The target is the cytosolic fatty-acid binding proteins domain-containing protein from Steinernema.

Target sequence: MCENFIGKWKLVDSENFESYLKEIGVGMMTREMLENTKLLLEVSIDGDKVKMQSTTPVKSHTMEFKLDEETEYDTIDGRKMKAAFEIVDGKLLQHEEPTTSGYTTSSDIIRWIEDDKLIVKLESHGVISKRIYEKQ

Starting minibinder: MTYEELYRLYLREFRKIVRRYRRRGVRFTPEQVREEAEDFLRYIRTAVEALGPSAEEYAEFRREARRDLLEELAAQ

Computed backbone of the complex, before any changes:
Amino acid sequence: MCENFIGKWKLVDSENFESYLKEIGVGMMTREMLENTKLLLEVSIDGDKVKMQSTTPVKSHTMEFKLDEETEYDTIDGRKMKAAFEIVDGKLLQHEEPTTSGYTTSSDIIRWIEDDKLIVKLESHGVISKRIYEKQ
Amino acid sequence: MTYEELYRLYLREFRKIVRRYRRRGVRFTPEQVREEAEDFLRYIRTAVEALGPSAEEYAEFRREARRDLLEELAAQ
């Protein structure tokens, strides 16, 4: 159920994110820009539309989706991807694939609430990152 | 703010990283120069587009930015 994700979340821990970003094809300098950033995530719901807004000191990024509908979007790092977001056992599953030929790889992103924290697991080709957000 | 002003803000942060790598003795191959320039342009694209350049303005901006980035990254 997506209501559990509603709120303003601050990133407080990040494991192996640089390696994950490298695996999905993010350049070296952009990886540093994303690693050294204070990230705020706001999740809101309007009707059946879920909005995720990520804010860093230098960039604001927004995506919107409806559950179980394939949605095309840009990632914060600028890739053009598509995914159908699904709720399974209280977790939000996002299997994203490139919408353009030839240069990026698929990735699996799973989000859930554990001990009042938002947990995000990112995986591509066996490279796993875990990021933890606290509610503001 | 204009998209050109926003680009300069991103470029400033990018340049800090480039200088750090160069101080550590890192040198970029010609392929890495191309890859890093394209990746940076990919990273800033949505933010620049949101400030409303026409398709023609964006294309011209991108060509000029790419040329400048390639020259800057290739420098030692």

All structures and outcomes here are computed predictions, untested by experiment.

The first variant is E36V/D39L, in binder helix 2. E36 hydrogen-bonds to the backbone of target M28 and M29, and D39 to target T30 and the G27 backbone. Computed binding goes down sharply, and no reliable pose emerges. Aliphatic side chains cannot supply these bonds, which probably explains the loss.

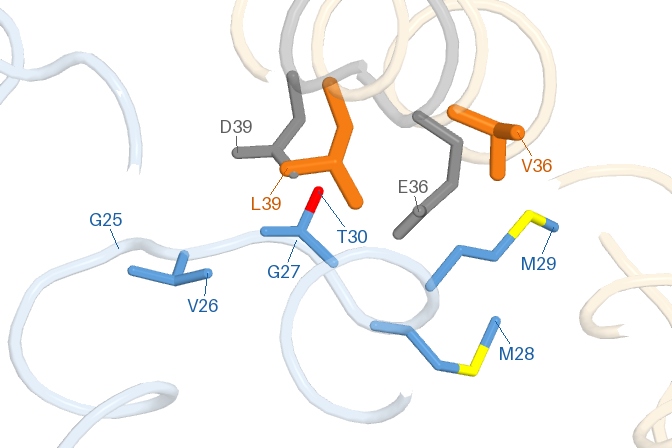
E36V/D39L on the earlier pose, with old side chains gray, new ones orange and target G25 to T30 blue. Each close-up shows one of several predicted models, with close polar atoms joined by dashes; the text counts only contacts that most of the models share.

Y21A/D39H removes a helix 1 ring lying against target M28 and E32 and replaces the aspartate bonded to target G27 and T30. The pair is predicted to improve binding and becomes the baseline. A21 only grazes target M28, while H39 rests against target G27 and Y103. Either mutation could be responsible.

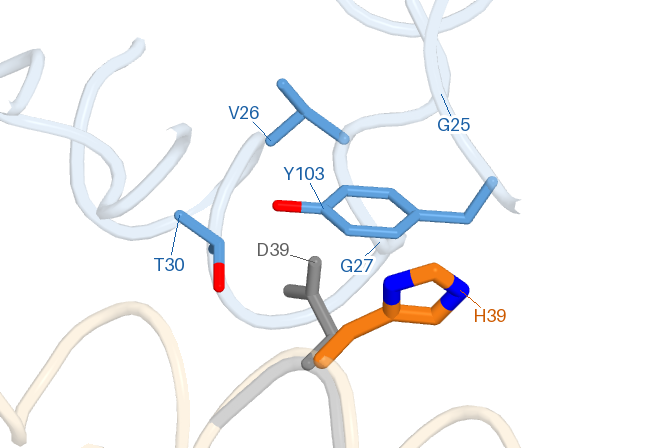
D39H beside target G27, T30 and Y103.

In I17K/V18Y/R42P, the original I17 covers target M29, E32 and M33, V18 brushes target M29, and R42 meets target Y103. The modelled interaction gets much weaker, with no dependable pose. A charge among the methionines or a proline within helix 2 could each be disruptive.

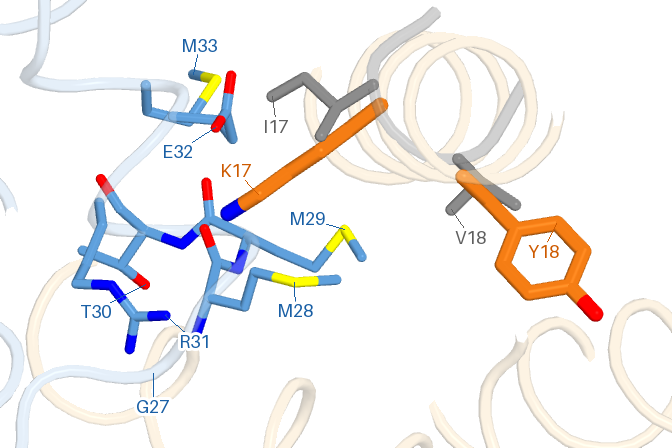
I17K/V18Y on the earlier pose, near target M29, E32 and M33.

R42F alone replaces the arginine lying against target Y103. This variant is a far poorer predicted binder. F42 contacts target G78 instead, and binder E13 loses target M33. A flexible, polar side chain may suit these target loops better than a rigid ring.

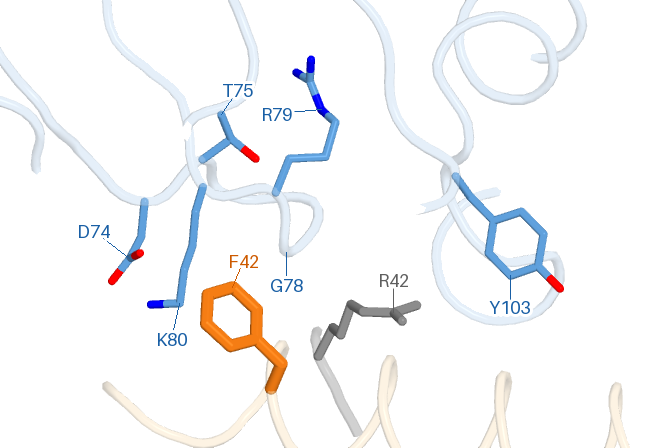
R42F with target G78, K80 and Y103.

H39N exchanges the histidine touching target G27 and Y103 for a small amide. Computed binding goes up, and the mutation is carried forward. N39 hydrogen-bonds to the backbone of target G27, suggesting that a compact polar group fits this loop well.

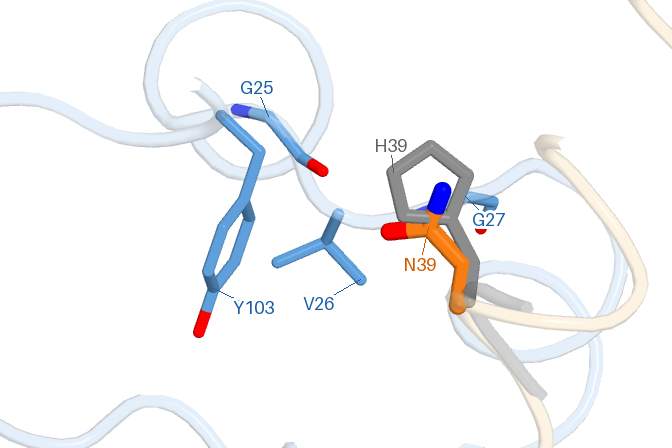
H39N facing target G25, V26, G27 and Y103.

E36N shortens and neutralizes the glutamate that lies against target G27 and bonds to the M28 and M29 backbone. It is expected to reduce affinity greatly. N36 keeps only the bond to target M28. Backbone NH groups are exposed at the start of a helix, and glutamate probably has the reach and charge to cap them here.

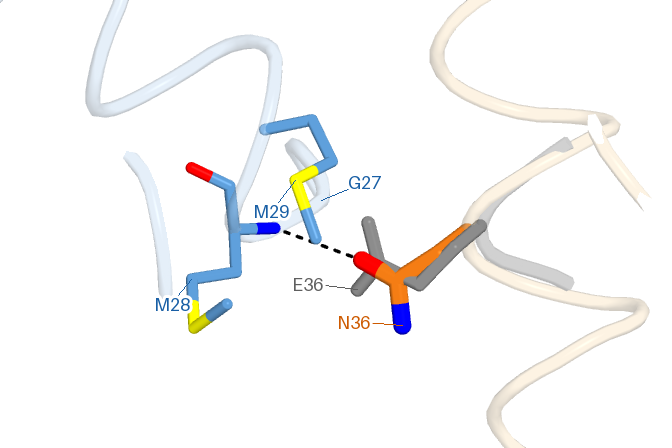
E36N at target G27, M28 and M29.

A47L/L73W enlarges a helix 2 alanine touching target K59 and a helix 3 leucine grazing target M29. The modelled interaction becomes far weaker. L47 and W73 contact those same partners, but binder L9, Y10 and F40 lose target V58, M33 and M29, respectively. The added bulk may push the surfaces out of register.

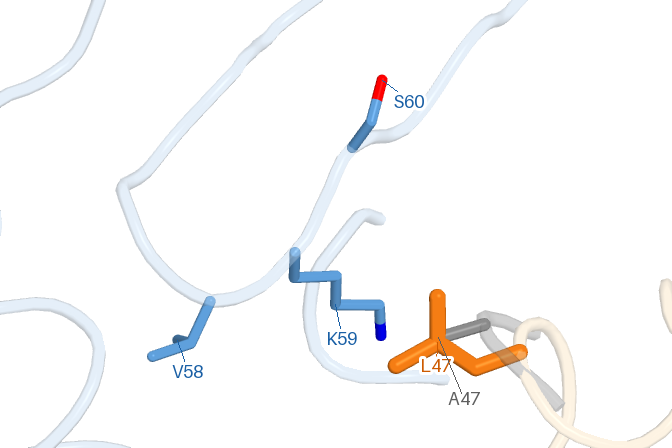
A47L near target V58, K59 and S60.

E36M/N39V replaces both side chains that hydrogen-bond to the target backbone from G27 to M29. It is predicted to impair binding severely, and the binder has no credible placement. Methionine offers length, but the polar groups are probably what this site requires.

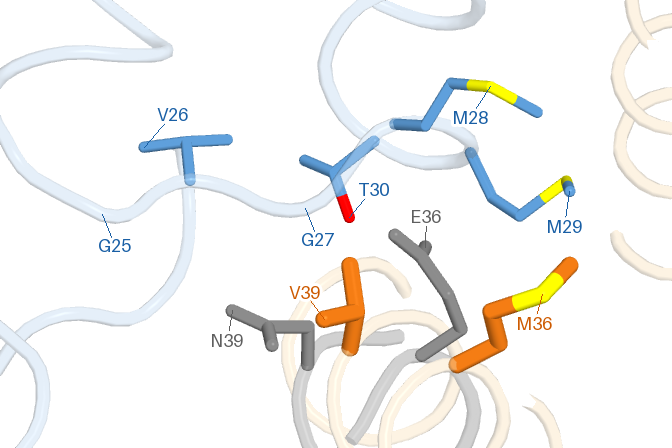
E36M/N39V on the earlier pose, along target G25 to T30.

L9F/Y10M/V18A alters helix 1, where L9 touches target V58, Y10 bonds to the V58 backbone and touches target M33, and V18 meets target M29. Computed binding is essentially unchanged, so the baseline stays. F9 retains the V58 contact, while M10 and A18 only skim the target. Binder L73 gains target M29 as binder F28 loses it. The Y10 hydrogen bond appears dispensable in this combination.

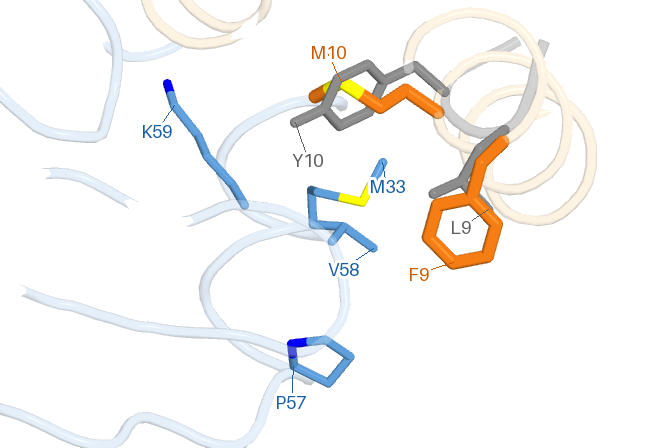
L9F/Y10M with target M33, V58 and K59.

V18A/F40W/E71A changes two residues touching target M29, along with E71 in helix 3, which has no lasting target contact. This variant is a better predicted binder, and all three mutations enter the baseline. W40 spans target M29, T30 and M33, and binder E36 and L73 gain packing against M29, which A18 hardly reaches. The larger ring plausibly covers the methionine-rich helix more fully, although its contribution is not isolated.

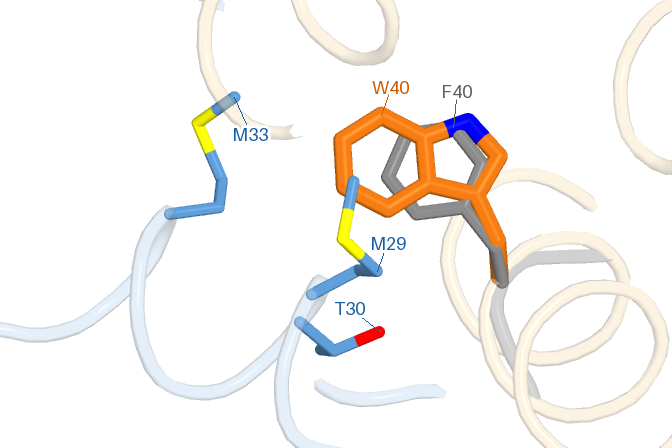
F40W against target M29, T30 and M33.

E36H replaces the glutamate that now lies along target G27 to M29 and still bonds to their helix backbone. Computed binding drops steeply, leaving no reliable pose. Histidine is polar but probably cannot reproduce the carboxylate's cap.

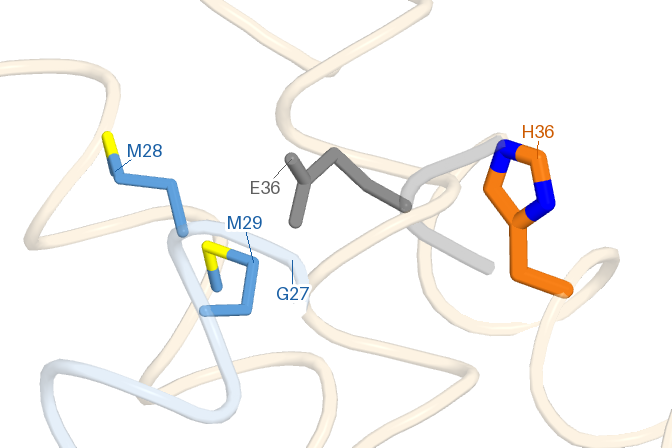
E36H on the earlier pose, beside target G27 to M29.

E13R/L70I reverses a helix 1 charge next to target M33 and V58 and changes a helix 3 leucine with no steady target partner. The pair is expected to reduce affinity substantially. R13 touches only target M33, and binder N39 loses its bonds to the target G25 and G27 backbone. Either mutation might shift how the helices sit.

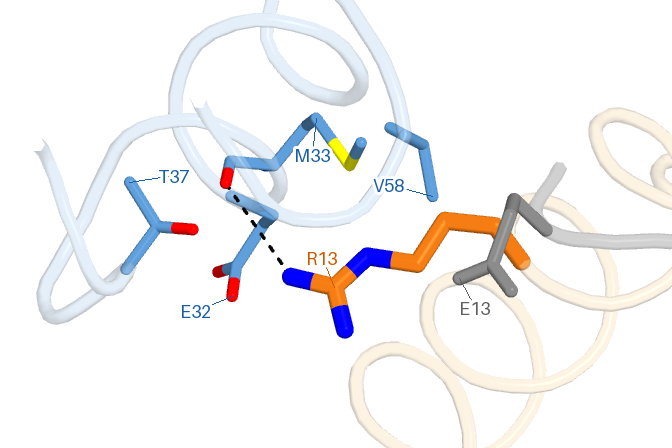
E13R near target E32, M33 and V58.

In R42W/Y43F, the arginine touches target Y103, while the tyrosine sits among target T30, M33, K59 and D77. The modelled interaction gets weaker. F43 preserves those contacts and its backbone bond to K59, and adds target L34. W42 moves to target G78 and K80, and binder N39 loses its bond to target G25. The resemblance to R42F suggests that position 42 is responsible, though the missing hydroxyl may contribute.

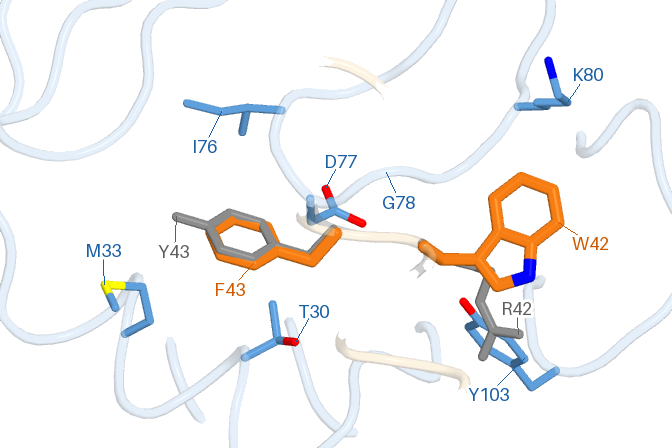
R42W/Y43F among target T30, M33, D77, G78, K80 and Y103.

Y10K/R20L/N39K replaces the tyrosine bonded to target V58, an arginine without a steady partner, and the asparagine bonded to target G25, G27 and T30. The result is a much poorer predicted binder that docks differently. K39 makes no lasting contact, L20 grazes target P57 and V58, and K10 lies near target K59. Lost hydrogen bonds and charge repulsion are both plausible causes.

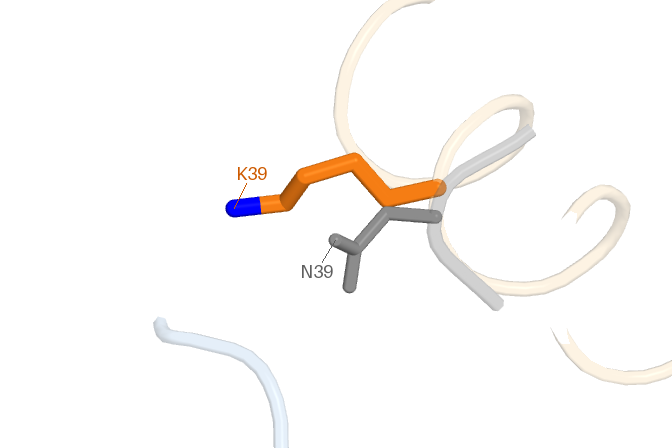
N39K, with the earlier binder laid onto the new pose.

E36I puts a branched hydrocarbon in place of the carboxylate bonded to target M28 and M29. It is predicted to impair binding strongly. No trustworthy pose results, consistent with a need for hydrogen-bond acceptors here.

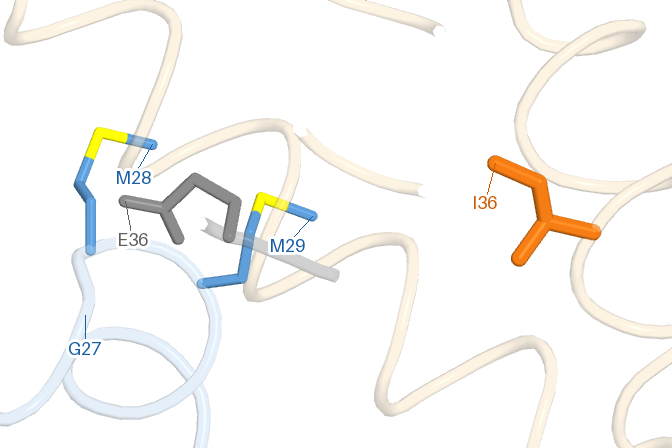
E36I on the earlier pose, next to target G27 to M29.

E13V/E36F replaces two glutamates, one against target M33 and V58 and the other along target G27 to M29. Computed binding falls far below the baseline, without a settled pose. Given the single mutations at position 36, losing the cap is probably enough to explain this.

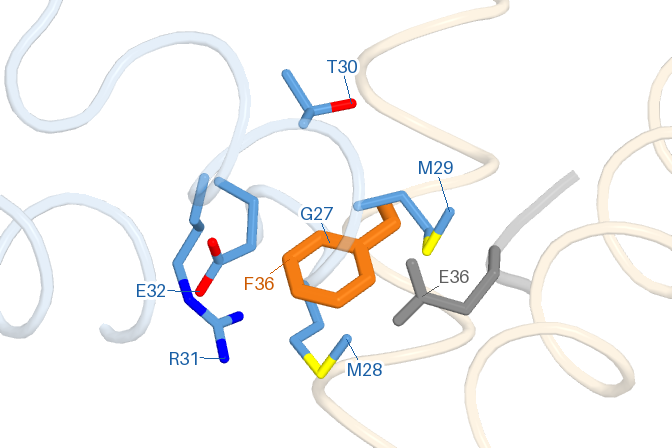
E36F on the earlier pose, with target G27 to E32.

F14L trims a helix 1 ring resting on target M29. A large reduction in affinity is expected. L14 scarcely reaches M29, binder L9 loses target V58, and binder N39 loses target G25 and V26. Binder R20 gains a salt bridge to target E32 and binder F28 regains M29, evidently without compensating. The ring may help seat the wider interface.

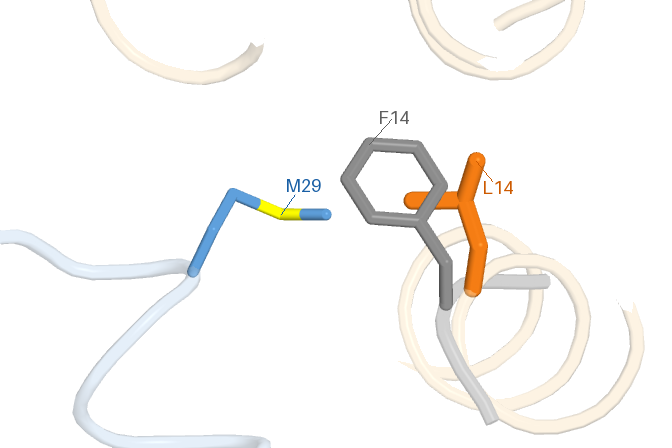
F14L beside target M29, with the earlier binder laid onto the new pose.

F28L/Y43N/L73P changes a loop residue touching target M28, the tyrosine among target T30, M33, K59 and D77, and the leucine on target M29. The modelled interaction weakens drastically, and no pose is dependable. Lost aromatic packing and a proline in helix 3 could both contribute.

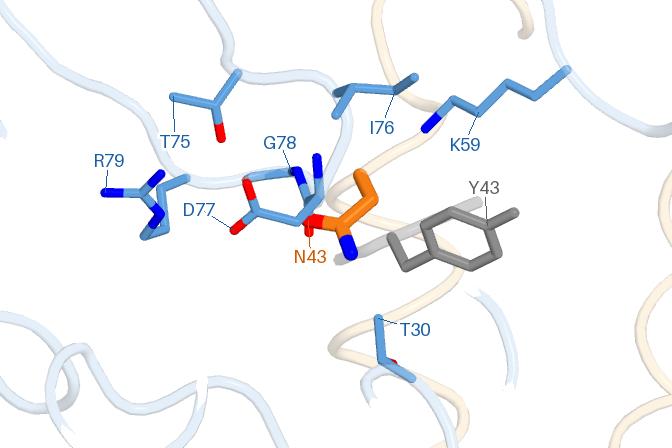
Y43N on the earlier pose, near target T30, K59 and D77.

The best design is V18A/Y21A/D39N/F40W/E71A, a far better predicted binder than the start, with a confidently modelled interface.

Final sequence: MTYEELYRLYLREFRKIARRARRRGVRFTPEQVREEAENWLRYIRTAVEALGPSAEEYAEFRREARRDLLAELAAQ

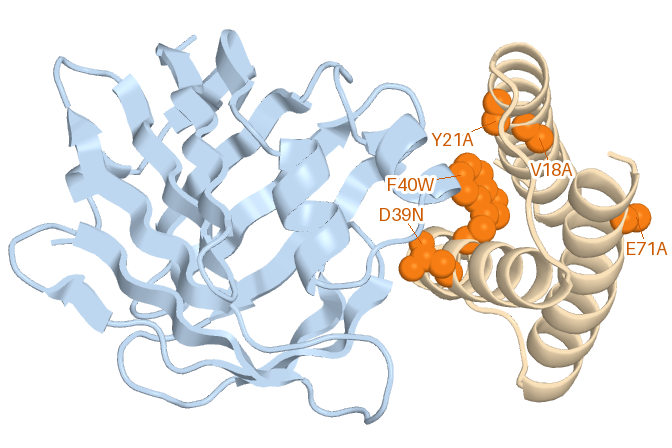
The final complex, with the target pale blue, the binder pale orange and side chains that differ from the start as orange spheres.

The predictions favor a binder that offers hydrogen bonds to target G25 through T30 and covers the neighboring methionines. Binder position 36 calls for glutamate, since every replacement tried belongs to a far poorer predicted binder. Position 39 suits a small polar side chain, with asparagine preferred over histidine. Around target M29 and M33, the favored packing comes from aromatic F14 and hydrophobic I17, probably helped by W40.

Further along helix 2, the predictions favor arginine over an aromatic residue at position 42, beside target Y103, and appear to favor a ring at 43. Alanine is accommodated at binder positions 18, 21 and 71. The clearest things to avoid are replacing E36, shrinking F14 and placing a ring at 42. Combined mutations also argue, less directly, against hydrophobic residues at 39, positive charges at 10, 13, 17 or 39, extra bulk at 47 and 73, and prolines within the helices.